Tuning a nanobody against a SnoaL-like domain protein

The starting design was a 125-residue nanobody that sat with its CDR2 and CDR3 loops against a SnoaL-like domain-containing protein from Alphaproteobacteria.

Target: MACRGSRRGCSPPLAGQTTMPIELPTPIAAYVAANARLDVDGMLASFSADAVLRDNGTAFRGHAEIRRLLEEEVVAASAIFTPDSVRHEDGQVVVEGPAHGDFKGSPIRFTYRFTLGNDAIKAVEITA

Starting nanobody: QVQLVESGGGSVQAGGSLRLSCAASGSTSILKEMGWFRQAPGKEREGVAALRTKTGRTYYADSVKGRFTVSLDNAKNTVYLQMNSLKPEDTALYYCAAGTERSFYLLEPEMYDYWGQGTQVTVSA

This is the structural model for those sequences.
């Protein structure tokens, strides 16, 4: 029973390499979870009513325009963003990771720059 | 197999207008994106305008926004580029392109699978 009994040094395959879950502010975590299900209503619920989503320079203002973007560019492509890093920068929450889906060059690494307010997403800028 | 044939190029004075056409034939139902690119002598080919065939959503280079309009006639499998307020710097060989896969950046030439032979647009001062 060499390693039963919790000899932690008995786990050489994990030596020096541990993938840790990132911790996301509540509205961002909710958005990411909804995206994993391709749930447009869930993704939209994380945005304030007057939120602005900027996709590579193009702005989408309010829930109606953001819903159209999510349906036509996210759900239509089955695009799922899997965050692997988070940092706070200049009052923004910067989240990065790959997105996988039915699009050329999948996966692609995206940068999401979130501005939060009142426990909701007020703005996000998405770049790759 | 898809074939693209451009037409409508020519010479025009600055401030003038031209309408380019690109007739697509063959297996056109597989096309997800169509667009217009241009290449001036000594420059890289650059995206001008493009659209998603299913939704009609359009994308424009900053240099042509407000002057150029891309559109698709599904009944004729023909994409158009209406070019207004033409400038000498719009002088280039204009290519039609079509892609079979969705891309995030519709104005990138690497995203396109089929290309026309091009049609020359010349804008004189």
């Amino acid at each position: 029973m060499a390693c039963r009994g919790s000899r932690r040094g008995c786990s050489p395959p994990l030596a020096g390499q541990t993938t840790m879950p990132i911790e996301l502010p509540t509205p961002i975590a909710a958005y990411v979870a909804a995206n994993a299900r391709l749930d447009v209503d869930g993704m939209l619920a994380s945005f304030s009513a007057d939120a602005v989503l900027r996709d590579n320079g193009t702005a989408f203002r309010g829930h109606a325009e953001i819903r159209r973007l999510l349906e036509e560019e996210v759900v239509a492509a089955s695009a799922i963003f899997t965050p692997d890093s988070v940092r706070h920068e200049d009052g923004q929450v910067v989240v990065e990771g790959p997105a996988h889906g039915d699009f050329k060059g999948s996966p692609i690494r995206f940068t999401y720059r979130f501005t939060l307010g009142n426990d909701a997403i007020k703005a996000v800028e998405i770049t790759a | 197999q898809v074939q693209l044939v451009e037409s409508g190029g020519g010479s025009v004075q600055a401030g003038g207008s031209l309408r380019l056409s690109c007739a697509a034939s063959g297996s056109t139902s597989i096309l997800k994106e169509m667009g217009w690119f241009r290449q001036a002598p000594g420059k890289e080919r650059e995206g001008v305008a493009a659209l998603r065939t299913k939704t009609g959503r359009t994308y424009y280079a900053d240099s042509v926004k407000g002057r150029f309009t891309v559109s698709l006639d599904n009944a004729k499998n023909t994409v158009y580029l209406q070019m207004n307020s033409l400038k000498p710097e719009d002088t280039a060989l204009y290519y039609c392109a079509a892609g079979t896969e969705r891309s995030f950046y519709l104005l990138e030439p690497e995203m396109y699978d089929y290309w026309g032979q091009g049609t020359q647009v010349t804008v004189s001062a």

All structures and outcomes here came from a model's prediction of the interface, not from experiments. Residues are numbered sequentially along each chain, without an antibody numbering scheme.

In CDR2, the binder's R52 and R57 formed salt bridges with E73 on a target helix, and Y59 hydrogen-bonded to the same glutamate. The binder's T55 rested against the target's E72. From CDR3, R102 also reached E73, while its backbone paired with that of K104 in a target loop. The binder's E101, M111 and D113 gathered around that lysine. Its F104 lay against the target's F103, I108 and F110, and its Y105 met the target's N56 and A128. Each variant was built on the baseline, the best design up to that point, and compared with it.

1. Changing I to T at position 30 made no appreciable difference to predicted binding. Neither side chain at this CDR1 position made steady contact with the target, which probably explains the indifference. Elsewhere, the binder's F104 lost touch with the target's I108, at no evident cost. The starting design remained the baseline.

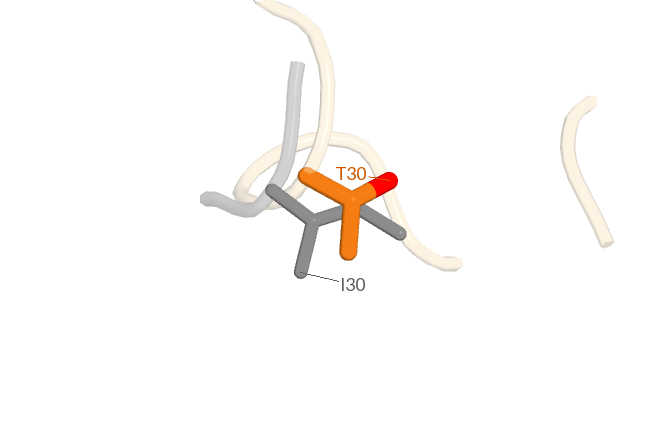
The I to T substitution at position 30, with the old side chain in gray and the new one in orange; target residues, blue in these close-ups, are too distant to appear here. These views use one predicted model apiece and draw its polar contacts as dashes; the text follows the consensus of the predictions, so the two can differ.

2. Two CDR3 substitutions, E to I at position 101 and Y to F at position 105, gave a large predicted gain. E101 had packed against the target's K104, and isoleucine kept that contact while also reaching the target's F103. At 105, phenylalanine gave up the tyrosine's contact with N56 and its hydrogen bond to the A128 backbone, and settled against the target's I108 and A128. The binder's R57 also picked up a salt bridge to the target's D55. Both substitutions put a more hydrophobic side chain beside nonpolar target surface, a plausible source of the gain, though their shares could not be separated. This variant became the baseline.

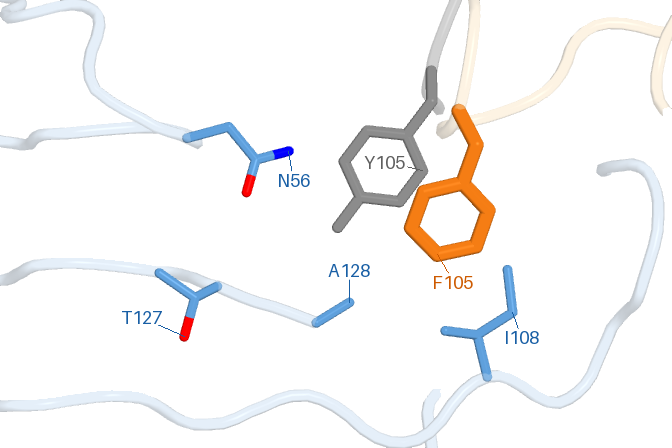
The Y to F substitution at position 105, near the target's N56, I108, T127 and A128.

3. With F to W at position 105 and M to Y at position 111, the nanobody was far less likely to bind, by the model. F105 had been seated on the target's I108 and A128, and M111 on its K104. The variant could not be placed with confidence, so there were no new contacts to interpret. The larger rings may have crowded the interface, but either could have been responsible, and neither was kept.

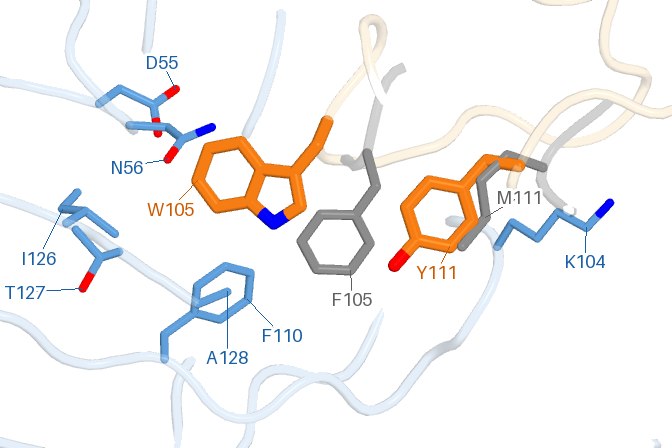
The F to W substitution at 105 and M to Y at 111, with target residues including N56, K104, F110 and A128.

4. Pairing F to N at position 105 with Y to L at position 112 produced a large predicted loss. The small, polar asparagine left the target's I108 and A128 and only grazed N56. At 112, a faint contact with the target's K104 disappeared. The binder's F104 traded the target's F103 for A128, R52 stopped packing on E73, and R57 lost its bridge to D55, although M111 gained a backbone hydrogen bond to K104. Lost hydrophobic packing at 105 is a likely contributor, but Y112 may also have supported the loop. The baseline stood.

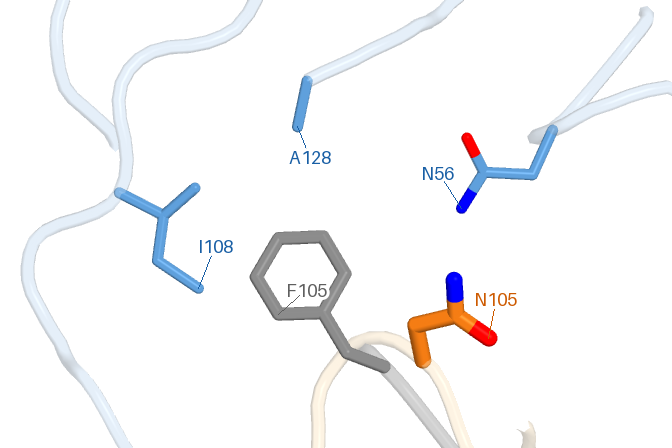
The F to N substitution at position 105, beside the target's N56, I108 and A128.

5. The combination of T to S at position 55 and F to L at position 104 was expected to hurt binding. Serine still lay against the target's E72, as threonine had. Leucine retained the target's F103 and F110 and added I108, while the binder's R57 swapped its salt bridge with D55 for one with E72. These contacts did not readily explain the loss. A flat ring may fit between the target's phenylalanines better than a branched chain does, though the serine could also have mattered. Both substitutions were dropped.

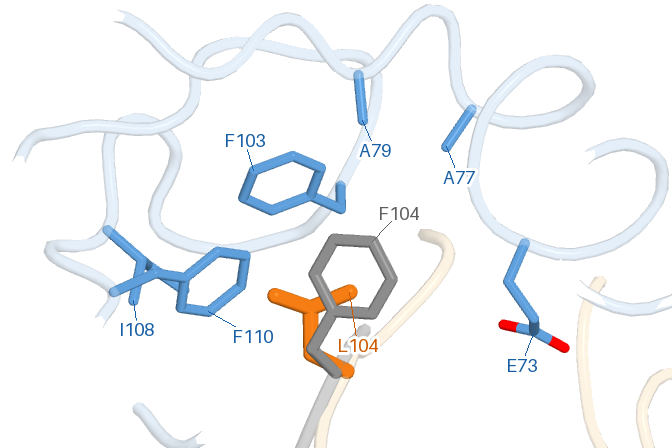
The F to L substitution at position 104, among the target's A77, A79, F103, I108 and F110.

6. On its own, Y to H at position 59 brought a predicted loss. The tyrosine in CDR2 had hydrogen-bonded to the target's E73, whereas the shorter histidine made no lasting contact. The binder's R57 again shifted from the target's D55 to E72. The cost might have come from the missing bond, the smaller and more polar ring, or the rearranged arginine. Tyrosine stayed.

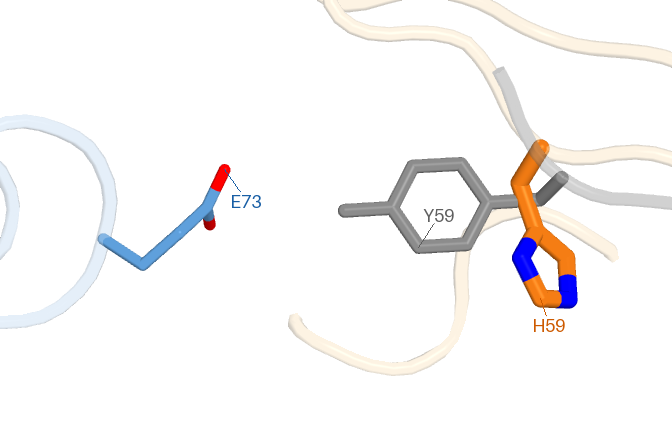
The Y to H substitution at position 59, with the target's E73.

7. Substituting R to E at position 52 and Y to Q at position 112 made binding much less likely, by the model. R52 had packed against the target's E73 and formed a salt bridge with it, while Y112 had only brushed the target's K104. No reliable binding pose emerged for the variant. Placing a negative charge beside the target's E72 and E73 would be expected to cause repulsion, though the change at 112 could not be ruled out. The baseline was retained.

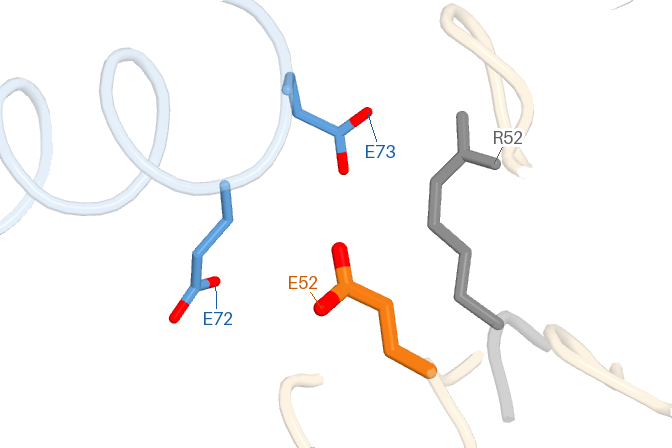
The R to E substitution at position 52, near the target's E72 and E73.

8. Predicted binding held about steady after E to Q at position 110. Both side chains at this CDR3 position made only marginal contact with the target's K104. The negative charge apparently contributed little, even with a lysine nearby. The substitution was not carried forward.

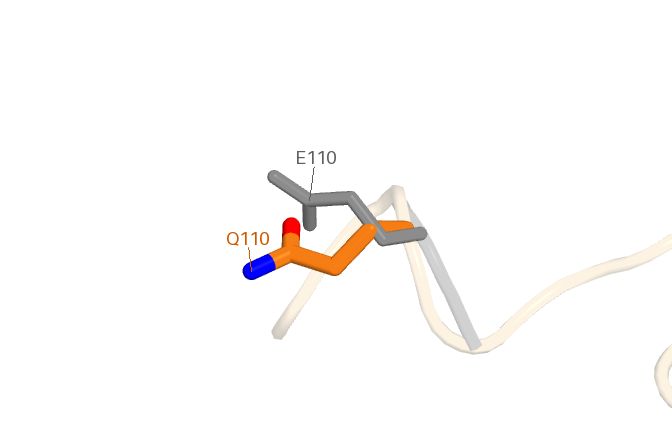
The E to Q substitution at position 110, with no target residue near enough to be drawn.

9. Together, R to K at position 102 and F to I at position 105 were expected to hurt badly. Lysine preserved most of the arginine's interactions with the target: hydrogen bonds to the E72 and E73 backbone, the E73 salt bridge, packing on A77 and the backbone pairing with K104. However, it no longer packed on the target's F103. Isoleucine met the same I108 and A128 as phenylalanine had. Elsewhere, the binder's R57 moved from D55 to E72, and its F104 gained contact with E73. Both substitutions replaced a flat group with a nonplanar one, so poorer packing at either site could have been the cause. The variant was set aside.

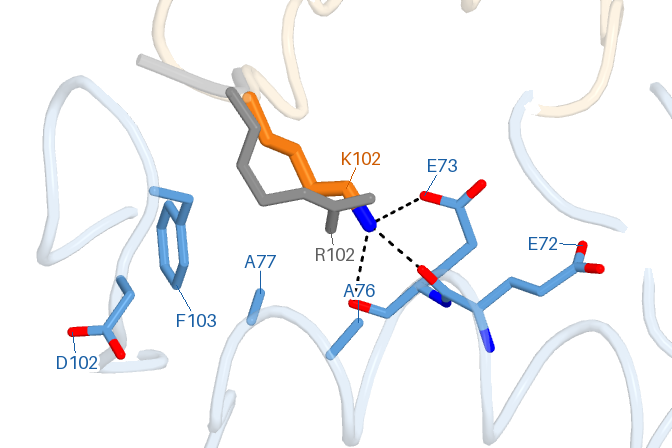
The R to K substitution at position 102, with the target's E72, E73, A77 and F103.

10. A variant with Y to F at position 59 and S to N at position 103 came out about level with the baseline in the predictions. Phenylalanine lost the hydrogen bond to the target's E73 and made only light contact with N56. At 103, serine and asparagine alike just skimmed the target's K104. Unless the asparagine compensated, the hydrogen bond from 59 was dispensable, which suggests that histidine's earlier cost had more to do with the ring itself. The baseline did not change.

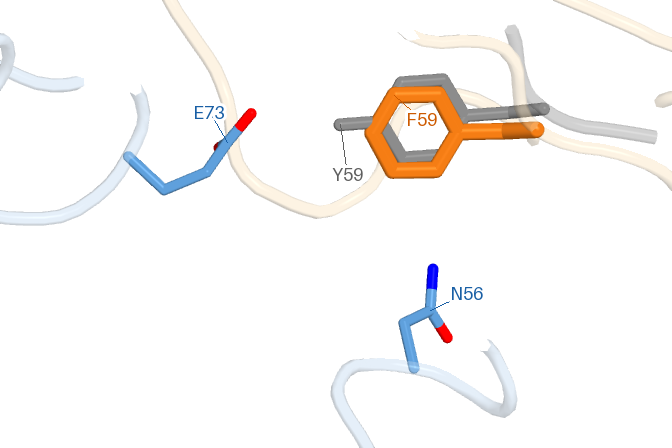
The Y to F substitution at position 59, near the target's N56 and E73.

11. A large predicted loss followed R to N at position 102. Asparagine kept only the backbone pairing with the target's K104. The arginine's polar interactions with E72 and E73 vanished, along with its packing on A77 and F103. A short side chain apparently could not span the space between the target's helix and loop, although this variant did not distinguish lost charge from lost packing. It was discarded.

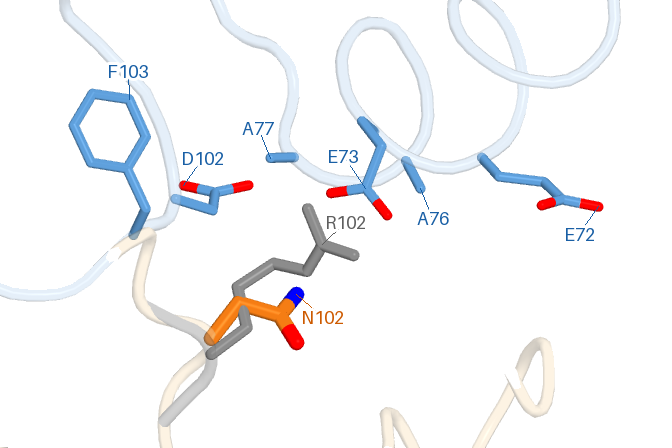
The R to N substitution at position 102, with the target's E72, E73, A77 and F103.

12. Changing R to S at position 102 along with M to E at position 111 was also expected to hurt greatly. Like asparagine, serine held on to nothing but the backbone pairing with the target's K104. At 111, methionine's packing on that lysine gave way to a backbone hydrogen bond, and the new glutamate formed no salt bridge. The result fitted a need for a sizable side chain at 102, though losing the methionine may have added to the cost. Neither substitution was adopted.

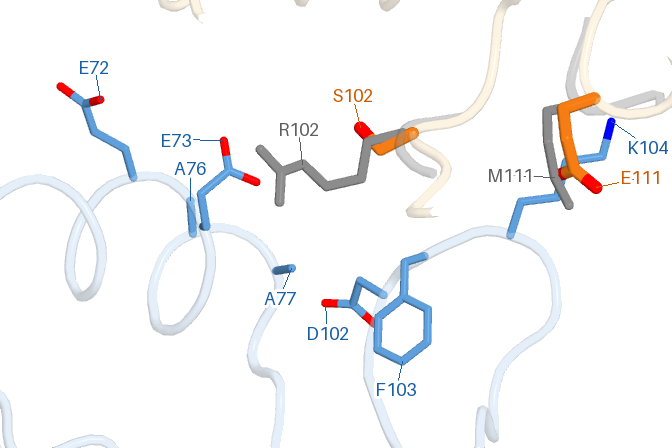
The R to S substitution at 102 and M to E at 111, with the target's E73, A77, F103 and K104.

13. The single substitution R to N at position 57 left the design far less likely to bind, by the model. Arginine had formed salt bridges with the target's D55 and E73 and packed against F60 and E73. Asparagine offered hydrogen bonds to E72 and E73 instead, and the binder's F104 picked up the target's A79. Neutral hydrogen bonds seemed a poor replacement for a long, positive side chain in this acidic patch. Arginine was kept.

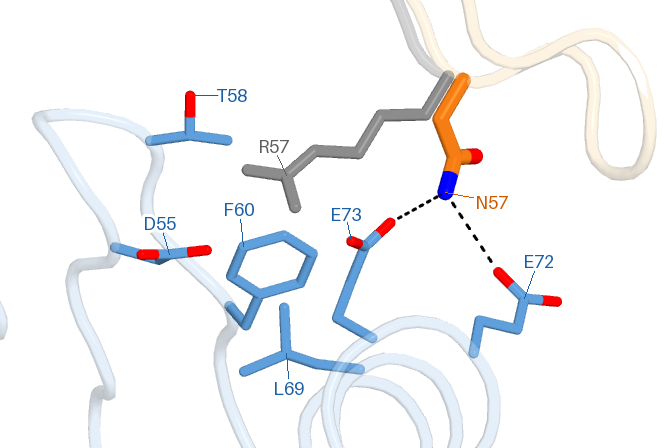
The R to N substitution at position 57, among the target's D55, F60, E72 and E73.

14. Combining R to S at position 57 with F to L at position 104 gave a large predicted loss. Serine hydrogen-bonded to the target's E72 but lost the arginine's salt bridges and packing. Leucine touched the target's F103 and F110, just as phenylalanine had. Given the asparagine result, removing R57 was probably a major factor, although leucine had also appeared in an earlier variant that lost ground. The baseline stayed in place.

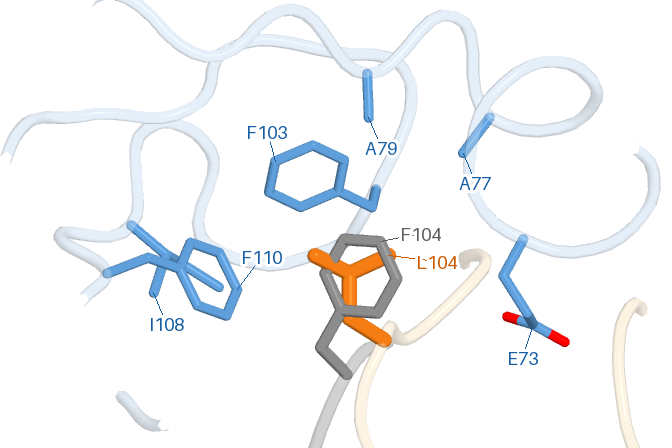
The F to L substitution at position 104, with the target's A77, F103, I108 and F110.

15. Changing R to F at position 102 yielded a predicted gain. Phenylalanine gave up the salt bridge to the target's E73 and the hydrogen bonds to the E72 and E73 backbone. It packed against E73, A77 and F103 and kept the backbone pairing with K104. The charge was therefore unnecessary in the model. Lysine, asparagine and serine had all lost contact with the target's F103, which suggests that this position rewards a large, flat group filling the space between helix and loop. This variant became the baseline.

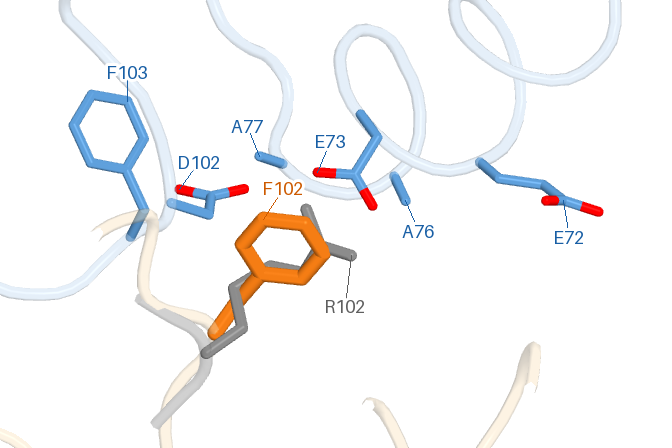
The R to F substitution at position 102, with the target's E72, E73, A77 and F103.

That last variant was the best design overall, carrying E to I at position 101, R to F at position 102 and Y to F at position 105. Its interface was modelled with confidence, and it showed a large predicted gain over the start.

Final nanobody: QVQLVESGGGSVQAGGSLRLSCAASGSTSILKEMGWFRQAPGKEREGVAALRTKTGRTYYADSVKGRFTVSLDNAKNTVYLQMNSLKPEDTALYYCAAGTIFSFFLLEPEMYDYWGQGTQVTVSA

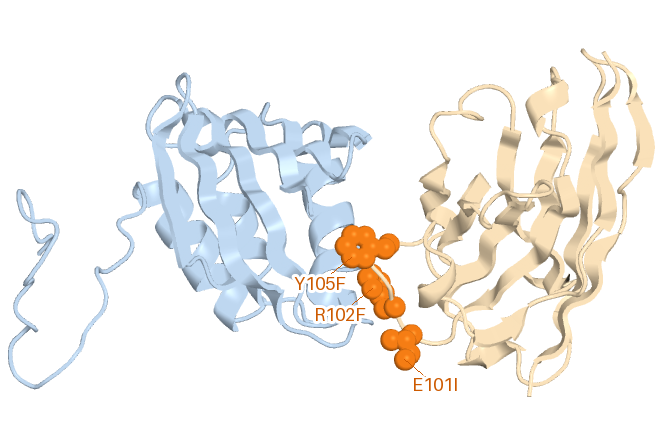
The final complex, with the target in pale blue, the binder in pale orange and the side chains that differ from the start as orange spheres.

The predictions favor a binder that answers two neighboring target surfaces with different chemistry. The acidic patch of D55, E72 and E73 suits long, positive side chains in CDR2, with the most direct evidence for R57 and support for R52 from a paired change. Nearby, position 59 appears to accept tyrosine or phenylalanine. The nonpolar surface of A77, F103, I108, F110 and A128 suits a hydrophobic CDR3, with isoleucine at 101 and phenylalanines at 102, 104 and 105. The evidence is clearest at 102, since the other three changed only in pairs. The target's K104 ties this loop down through backbone pairing with position 102, packing from I101 and M111, and a salt bridge from D113.

The model argues against short polar residues at 57 and 102 and histidine at 59. Less certainly, it disfavors a negative charge at 52, leucine at 104, tryptophan, asparagine or isoleucine at 105, and replacing M111 or Y112. The substitutions tried at binder positions 30, 103 and 110 made little predicted difference.